Target, a bacterial HicB family antitoxin from a type II toxin-antitoxin system: MRYAYPCELTPEEDGGFSASFPDVPEALTCGDDRAEALAMAEDALAVALGAYVRGREDVPRPGPLQPGQVMVAVPSAVAVELAL

Starting antibody Fv: VH: QVQLQESGPELVKPGASVKISCKASGYTLTSFNMSWVKQSNGKSLEWIGIILPGKNIINYNQKFKGKATLTVDQASSTAYMQLNSLTSEDSAVYYCVRMKRTYQRIYYWGQGTTLTVSS VL: DIVLTQSPSSIYASLGERVTLTCKASQDVFKQVNWFQQKPGKSPKTLIYRASNLVDGVPSRFSGGGSGQDYSLTISSLEFEDIGIYYCLQGLLLPQTFGGGTRLEIK

Structure prediction before any mutation:
Amino acid sequence: MRYAYPCELTPEEDGGFSASFPDVPEALTCGDDRAEALAMAEDALAVALGAYVRGREDVPRPGPLQPGQVMVAVPSAVAVELAL
Amino acid sequence: QVQLQESGPELVKPGASVKISCKASGYTLTSFNMSWVKQSNGKSLEWIGIILPGKNIINYNQKFKGKATLTVDQASSTAYMQLNSLTSEDSAVYYCVRMKRTYQRIYYWGQGTTLTVSS
Amino acid sequence: DIVLTQSPSSIYASLGERVTLTCKASQDVFKQVNWFQQKPGKSPKTLIYRASNLVDGVPSRFSGGGSGQDYSLTISSLEFEDIGIYYCLQGLLLPQTFGGGTRLEIK
């Protein structure tokens, strides 16, 4: 089973993007362009989800993809931990 | 030029509430994130929370849930932090901080608001 | 919460010396570390973002580095105006967290 979470990329006034996850609010990061923002978002998501697993807490489930959002996949190693 | 002007020093009694203001100029308040930071004993820094007005998102440090309430007034370009049920442990300098995480990552800090809670 | 541990807690150094401050994170923060300087009686100022990027207008004697859990700030040749407290901050996850600070003083 693959895990992916909706990510909202918001252009910032001075350039770049902020990246937020409606379902994982602690994973809030940014980048100088779209590619960097998504890379930072993937790292933040992986760490945030791993913390739920290590804390033996219920992992937030991904909600539906909304217009303008992109799905960010969880790295395979973290996905295995989530499935167990 | 970006400027953050905080309200002046406060001396309050234990158990009271206080509302600290942070007036922003030189940028559109709703276009940027605003954080609040507590500095205790002139050294220890703690992040209180962040408000993203354009996305209607507020995230609090768990230590400050129920203690702090963050709001903004877009019409006056002013951010607010209310602190409730004050104790001597709330005595500190409080900063509003514009969180810019893109190009240059420049943080703009208010001048600080000194809060003294004493009986 | 991600814990940042700064060391040393204080540095006493001579003008012109090379000074290095460290910041250790409790887990990988993917270079999302900022460094701030707070001079006596002033608000903090950003020096370095994303571990190694110098903010425009900050003197070139300042540099940052590191990866994973281990980060550093270096002042290549200490000047009198560099007196103050230096903080690291992780921006990977909320809540954002600061190190305890390193106080820098001139002998």

The site includes an acidic strand and turn carrying Glu12, Glu13 and Asp14, a loop bearing Glu26 and Leu28, and a helix presenting Asp43, Ala44, Val47 and Ala48. The heavy chain (HC) starts against the turn and Leu28, while the light chain (LC) covers the helix and shares the loop. Antibody residues are numbered sequentially along each chain, and residues without an HC or LC label belong to the target. All structures and binding effects here are computed rather than measured.

The first candidate, LC p.Leu93Gln in CDR-L3, scores below the starting design. LC Leu93 rests against Ala27, Ala44, Val47 and Ala48, whereas the glutamine variant cannot be placed reliably on the target. A polar amide probably suits this nonpolar patch poorly, and leucine stays.

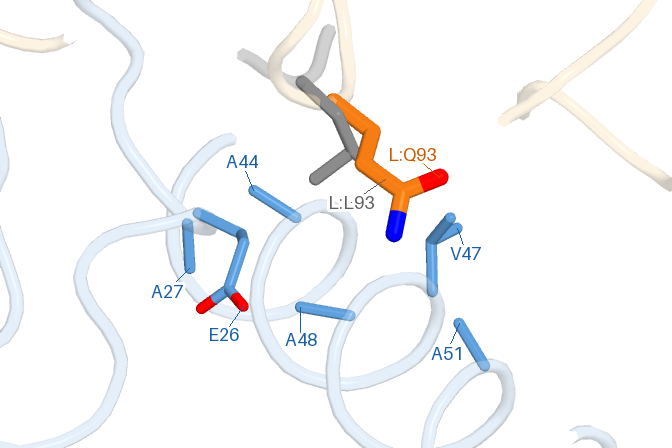
LC p.Leu93Gln near Ala44, Val47 and Ala48, with the old side chain in gray, the new one in orange and target residues in blue. Dashes in these pictures mark polar contacts in a single prediction; some don't hold up in repeat predictions, and the text doesn't count them.

Pairing HC p.Leu29Ser in CDR-H1 with HC p.Arg101Ala in CDR-H3 gives a predicted gain. HC Arg101 lies against Cys30, while the alanine contacts Glu12 and Gly16 and makes a backbone hydrogen bond to Asp14. HC Ser29 grazes Glu13, where the leucine has no stable contact, and the HC Thr30 backbone now bonds to Glu13, although HC Lys55 loses its salt bridge with Glu8. Smaller side chains may let the backbone approach the turn, but neither substitution can take the credit alone. Both are carried forward.

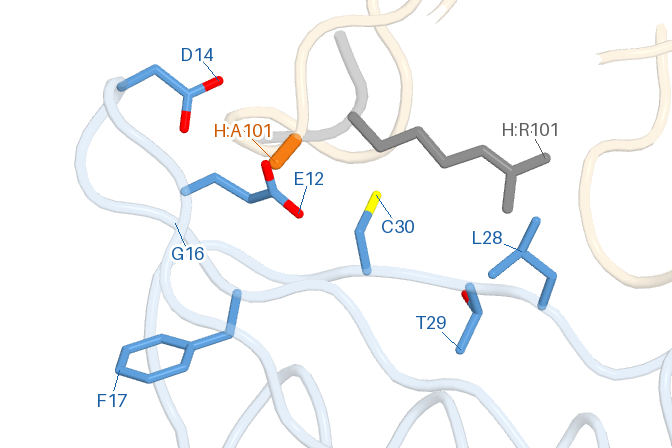
HC p.Arg101Ala beside Glu12, Asp14, Gly16 and Cys30.

LC p.Leu94Tyr ranks worse than the best design so far. The tyrosine keeps the backbone hydrogen bond with Glu26 and the contact with Leu28, but loses leucine's packing against Glu26. Hydrogen bonds shift elsewhere too, with losses at Glu12 and Glu13, suggesting that the larger ring disturbs the wider fit. It is dropped.

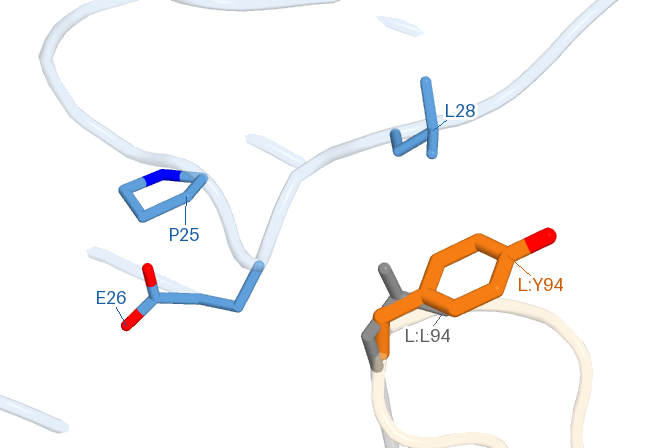
LC p.Leu94Tyr beside Pro25, Glu26 and Leu28.

LC p.Leu92Ile is expected to enhance affinity and joins the design. Both isomers touch Asp43, Ala44 and Val47, and a few neighboring contacts actually disappear, so the contacts do not explain the gain. Isoleucine's shape may simply fit the helix better.

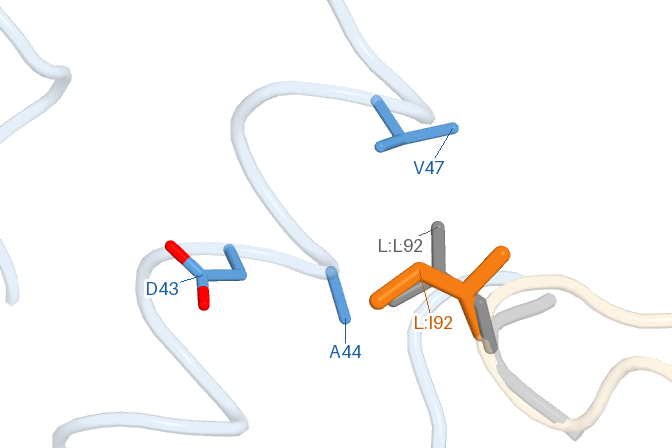
LC p.Leu92Ile against Asp43, Ala44 and Val47.

Combining HC p.Leu52Gly in CDR-H2 with LC p.Ile92Val brings a large predicted loss. Glycine gives up a faint contact with Leu28, and valine keeps Ala44 and Val47 but no longer reaches Asp43. HC Lys55 also leaves Thr10. Both substitutions remove nonpolar bulk, and either could be responsible. Neither is kept.

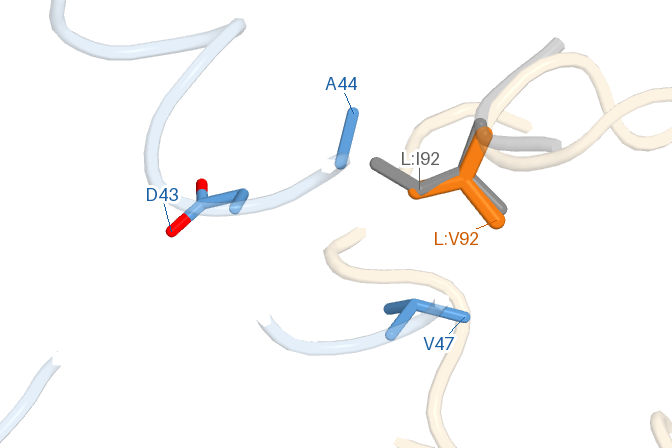
LC p.Ile92Val facing Asp43, Ala44 and Val47.

With HC p.Phe32Ile and HC p.Thr102Ser, the predicted effect is neutral. HC position 32 has no lasting target contact with either side chain. HC Ser102 retains threonine's backbone hydrogen bond and packing with Asp14 but loses the additional hydrogen bond to it, apparently at little cost. The best design so far stands.

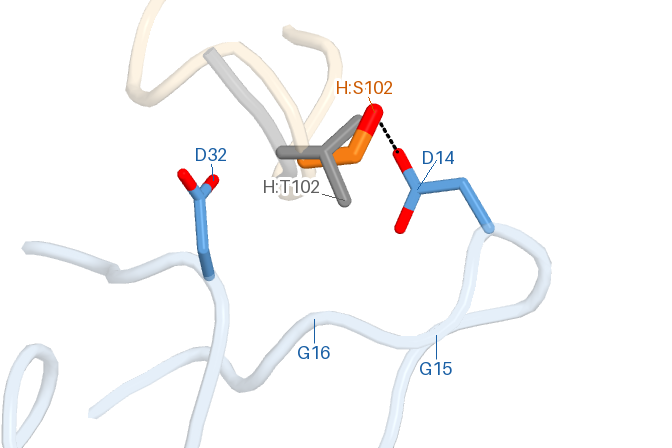
HC p.Thr102Ser beside Asp14, Gly15, Gly16 and Asp32.

The candidate carrying HC p.Leu52Met and HC p.Gly54Ser, both in CDR-H2, scores above the best design so far. The longer, flexible methionine settles against Leu28, which leucine only brushes. Serine supplies a hydroxyl that bonds to Glu12, where glycine offers no contact. HC Asn33 also gains a hydrogen bond to Glu12, and HC Lys55 reaches Leu28. Closer packing and donors for the carboxylate could both contribute, and the pair is adopted together.

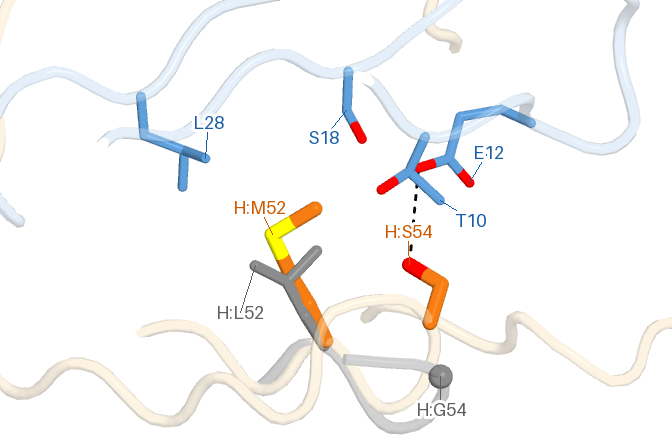
HC p.Leu52Met and p.Gly54Ser near Thr10, Glu12, Ser18 and Leu28.

On this background, HC p.Thr102Ser alone ranks about the same. Threonine's backbone hydrogen bond and packing with Asp14 give way to glancing contacts around the turn and with Gly31 and Asp32. The position seems tolerant of either small hydroxyl side chain, and threonine remains.

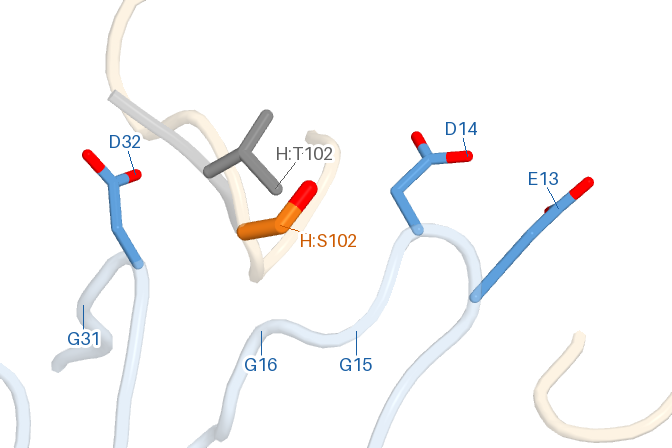
HC p.Thr102Ser among Asp14, Gly15, Gly16, Gly31 and Asp32.

HC p.Thr102Ser together with HC p.Gln104Asn leaves predicted affinity essentially unchanged. The serine again sits loosely, while the shorter asparagine finds Cys30, a contact glutamine lacks. An added contact need not improve the whole interface, and the pair is set aside.

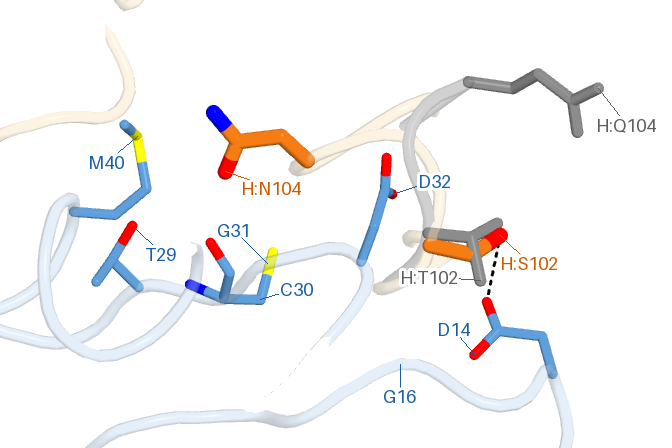
HC p.Thr102Ser and p.Gln104Asn near Asp14, Cys30, Gly31 and Asp32.

HC p.Lys100Gly plus HC p.Ala101Ser scores level with the best design so far. Glycine reduces the lysine's contact with Asp14 to a light touch. Serine keeps alanine's Glu12 contact and backbone bond to Asp14, loses Gly16, and adds a backbone bond with Gly31. These changes may offset each other, and neither is retained.

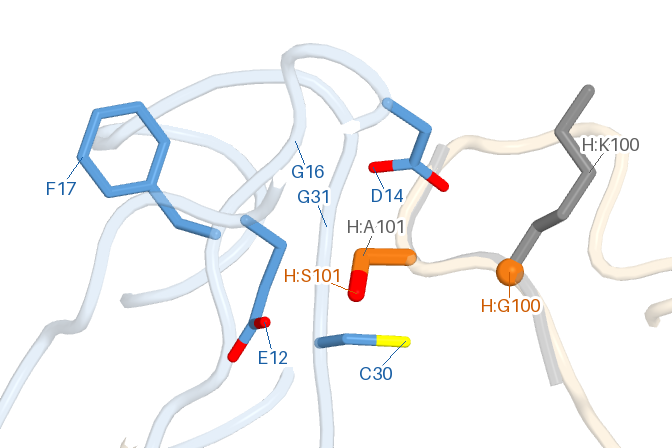
HC p.Ala101Ser and p.Lys100Gly near Glu12, Asp14, Gly16 and Gly31.

For HC p.Asn33Met in CDR-H1, the predicted effect is negative. Methionine cannot reproduce asparagine's hydrogen bond to Glu12 and only skims Leu28. HC Ser54 loses its bond to Glu12 as well, and HC Lys55 trades hydrogen bonds with Thr10 and the Glu8 backbone for a Glu8 salt bridge. Asparagine appears to support a polar network that the salt bridge cannot replace, so it stays.

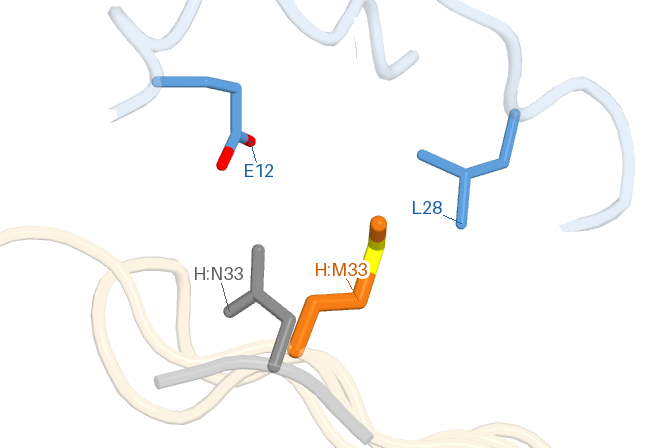
HC p.Asn33Met near Glu12 and Leu28.

HC p.Tyr27Asp makes no appreciable difference to the ranking. The tyrosine lies against Glu13, while aspartate makes no persistent contact. HC Thr30 picks up packing with Glu13, which may compensate. Tyrosine is left in place.

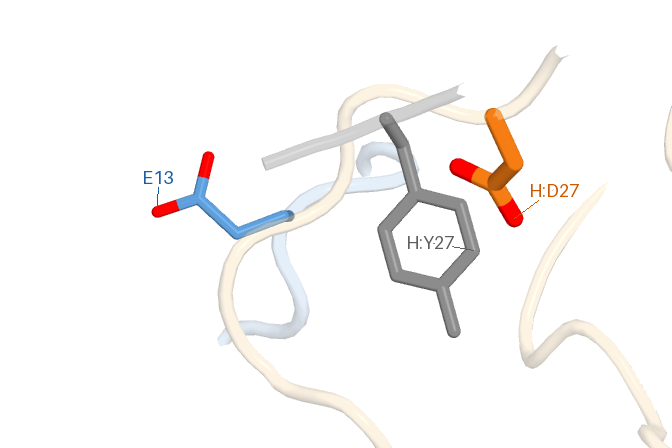
HC p.Tyr27Asp near Glu13.

The predicted effect of HC p.Lys100Ser is neutral, and it is not carried forward. Serine replaces lysine's packing against Asp14 with a hydrogen bond, and the HC Ser29 backbone gains one to Glu13. As with the glycine variant, a positive charge here seems dispensable despite the acidic surroundings.

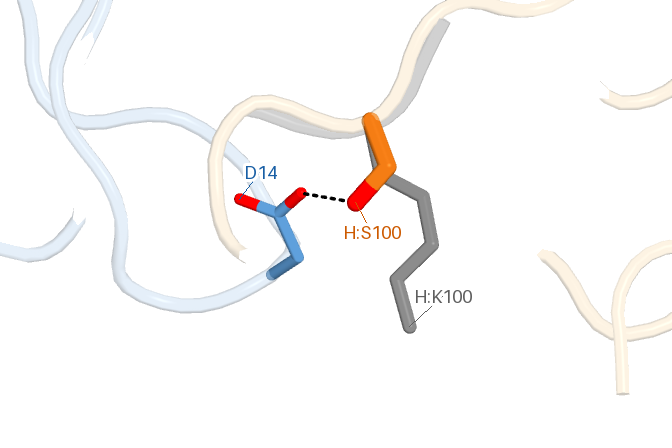
HC p.Lys100Ser beside Asp14.

HC p.Arg105Met in CDR-H3 ranks on a par with the best design so far. Arginine has only marginal contact with Cys30 and Asp32, whereas methionine rests against Leu28. Exchanging the charge for nonpolar contact brings no clear predicted benefit, so arginine stays.

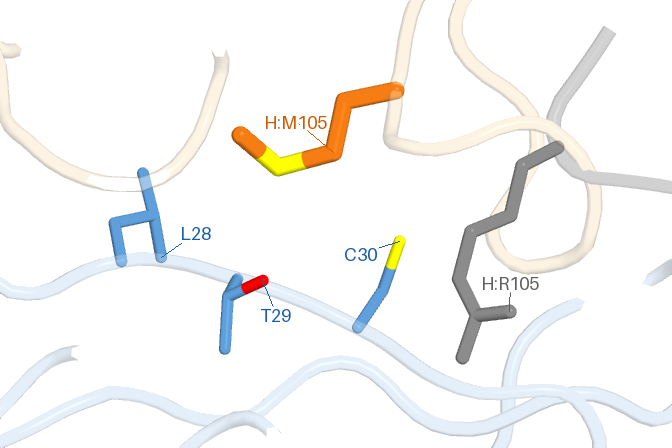
HC p.Arg105Met near Leu28, Thr29 and Cys30, with the old binder laid onto the new pose.

HC p.Ile57Val in CDR-H2 with LC p.Ile92Glu is expected to reduce affinity sharply, and both are discarded. Beforehand, HC Ile57 just brushes Ser20 and LC Ile92 covers Asp43, Ala44 and Val47. Afterward, no dependable bound arrangement emerges. A carboxylate beside Asp43 and a nonpolar patch is the likelier problem, though the pairing prevents a firm assignment.

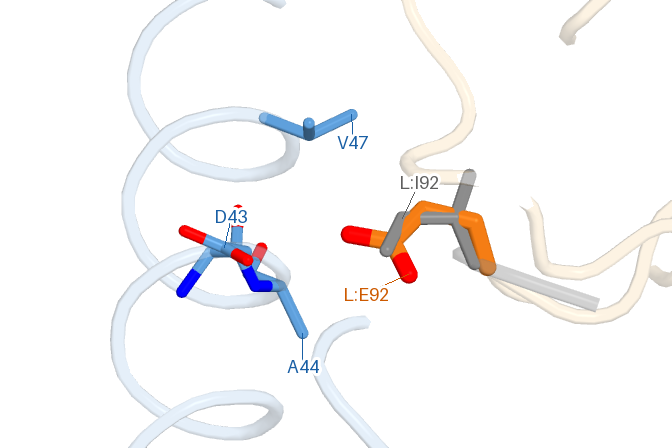
LC p.Ile92Glu near Asp43, Ala44 and Val47.

The best design overall carries HC p.Leu29Ser, p.Leu52Met, p.Gly54Ser and p.Arg101Ala, plus LC p.Leu92Ile. It ranks far better than the start and has a confidently predicted interface.

Final sequence: VH: QVQLQESGPELVKPGASVKISCKASGYTSTSFNMSWVKQSNGKSLEWIGIIMPSKNIINYNQKFKGKATLTVDQASSTAYMQLNSLTSEDSAVYYCVRMKATYQRIYYWGQGTTLTVSS VL: DIVLTQSPSSIYASLGERVTLTCKASQDVFKQVNWFQQKPGKSPKTLIYRASNLVDGVPSRFSGGGSGQDYSLTISSLEFEDIGIYYCLQGILLPQTFGGGTRLEIK

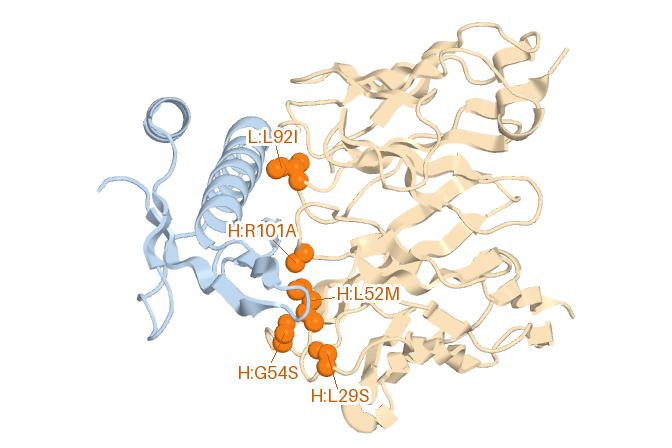
The final complex, with the target in pale blue, the binder in pale orange and side chains that differ from the start as orange spheres.

Against the helix and the Glu26 loop, the predictions favor aliphatic side chains of well-matched size: isoleucine at LC 92 and leucine at LC 93 and 94. LC Phe30 and the salt bridge from LC Arg50 to Glu36 also persist, though neither position is varied. At the acidic strand and turn, the favored design offers Glu12 neutral hydrogen-bond donors, HC Asn33 and HC Ser54, and has a small residue at HC 101 whose backbone reaches Asp14. HC Met52 covers Leu28 and HC Lys55 lies along the strands, while HC 27, 100, 102 and 105 accept the alternatives tried.

The predictions argue against polar or acidic side chains on the helix's nonpolar patch, tyrosine at LC 94, shrinking HC 52 and LC 92 together, and replacing HC Asn33 with a nonpolar residue.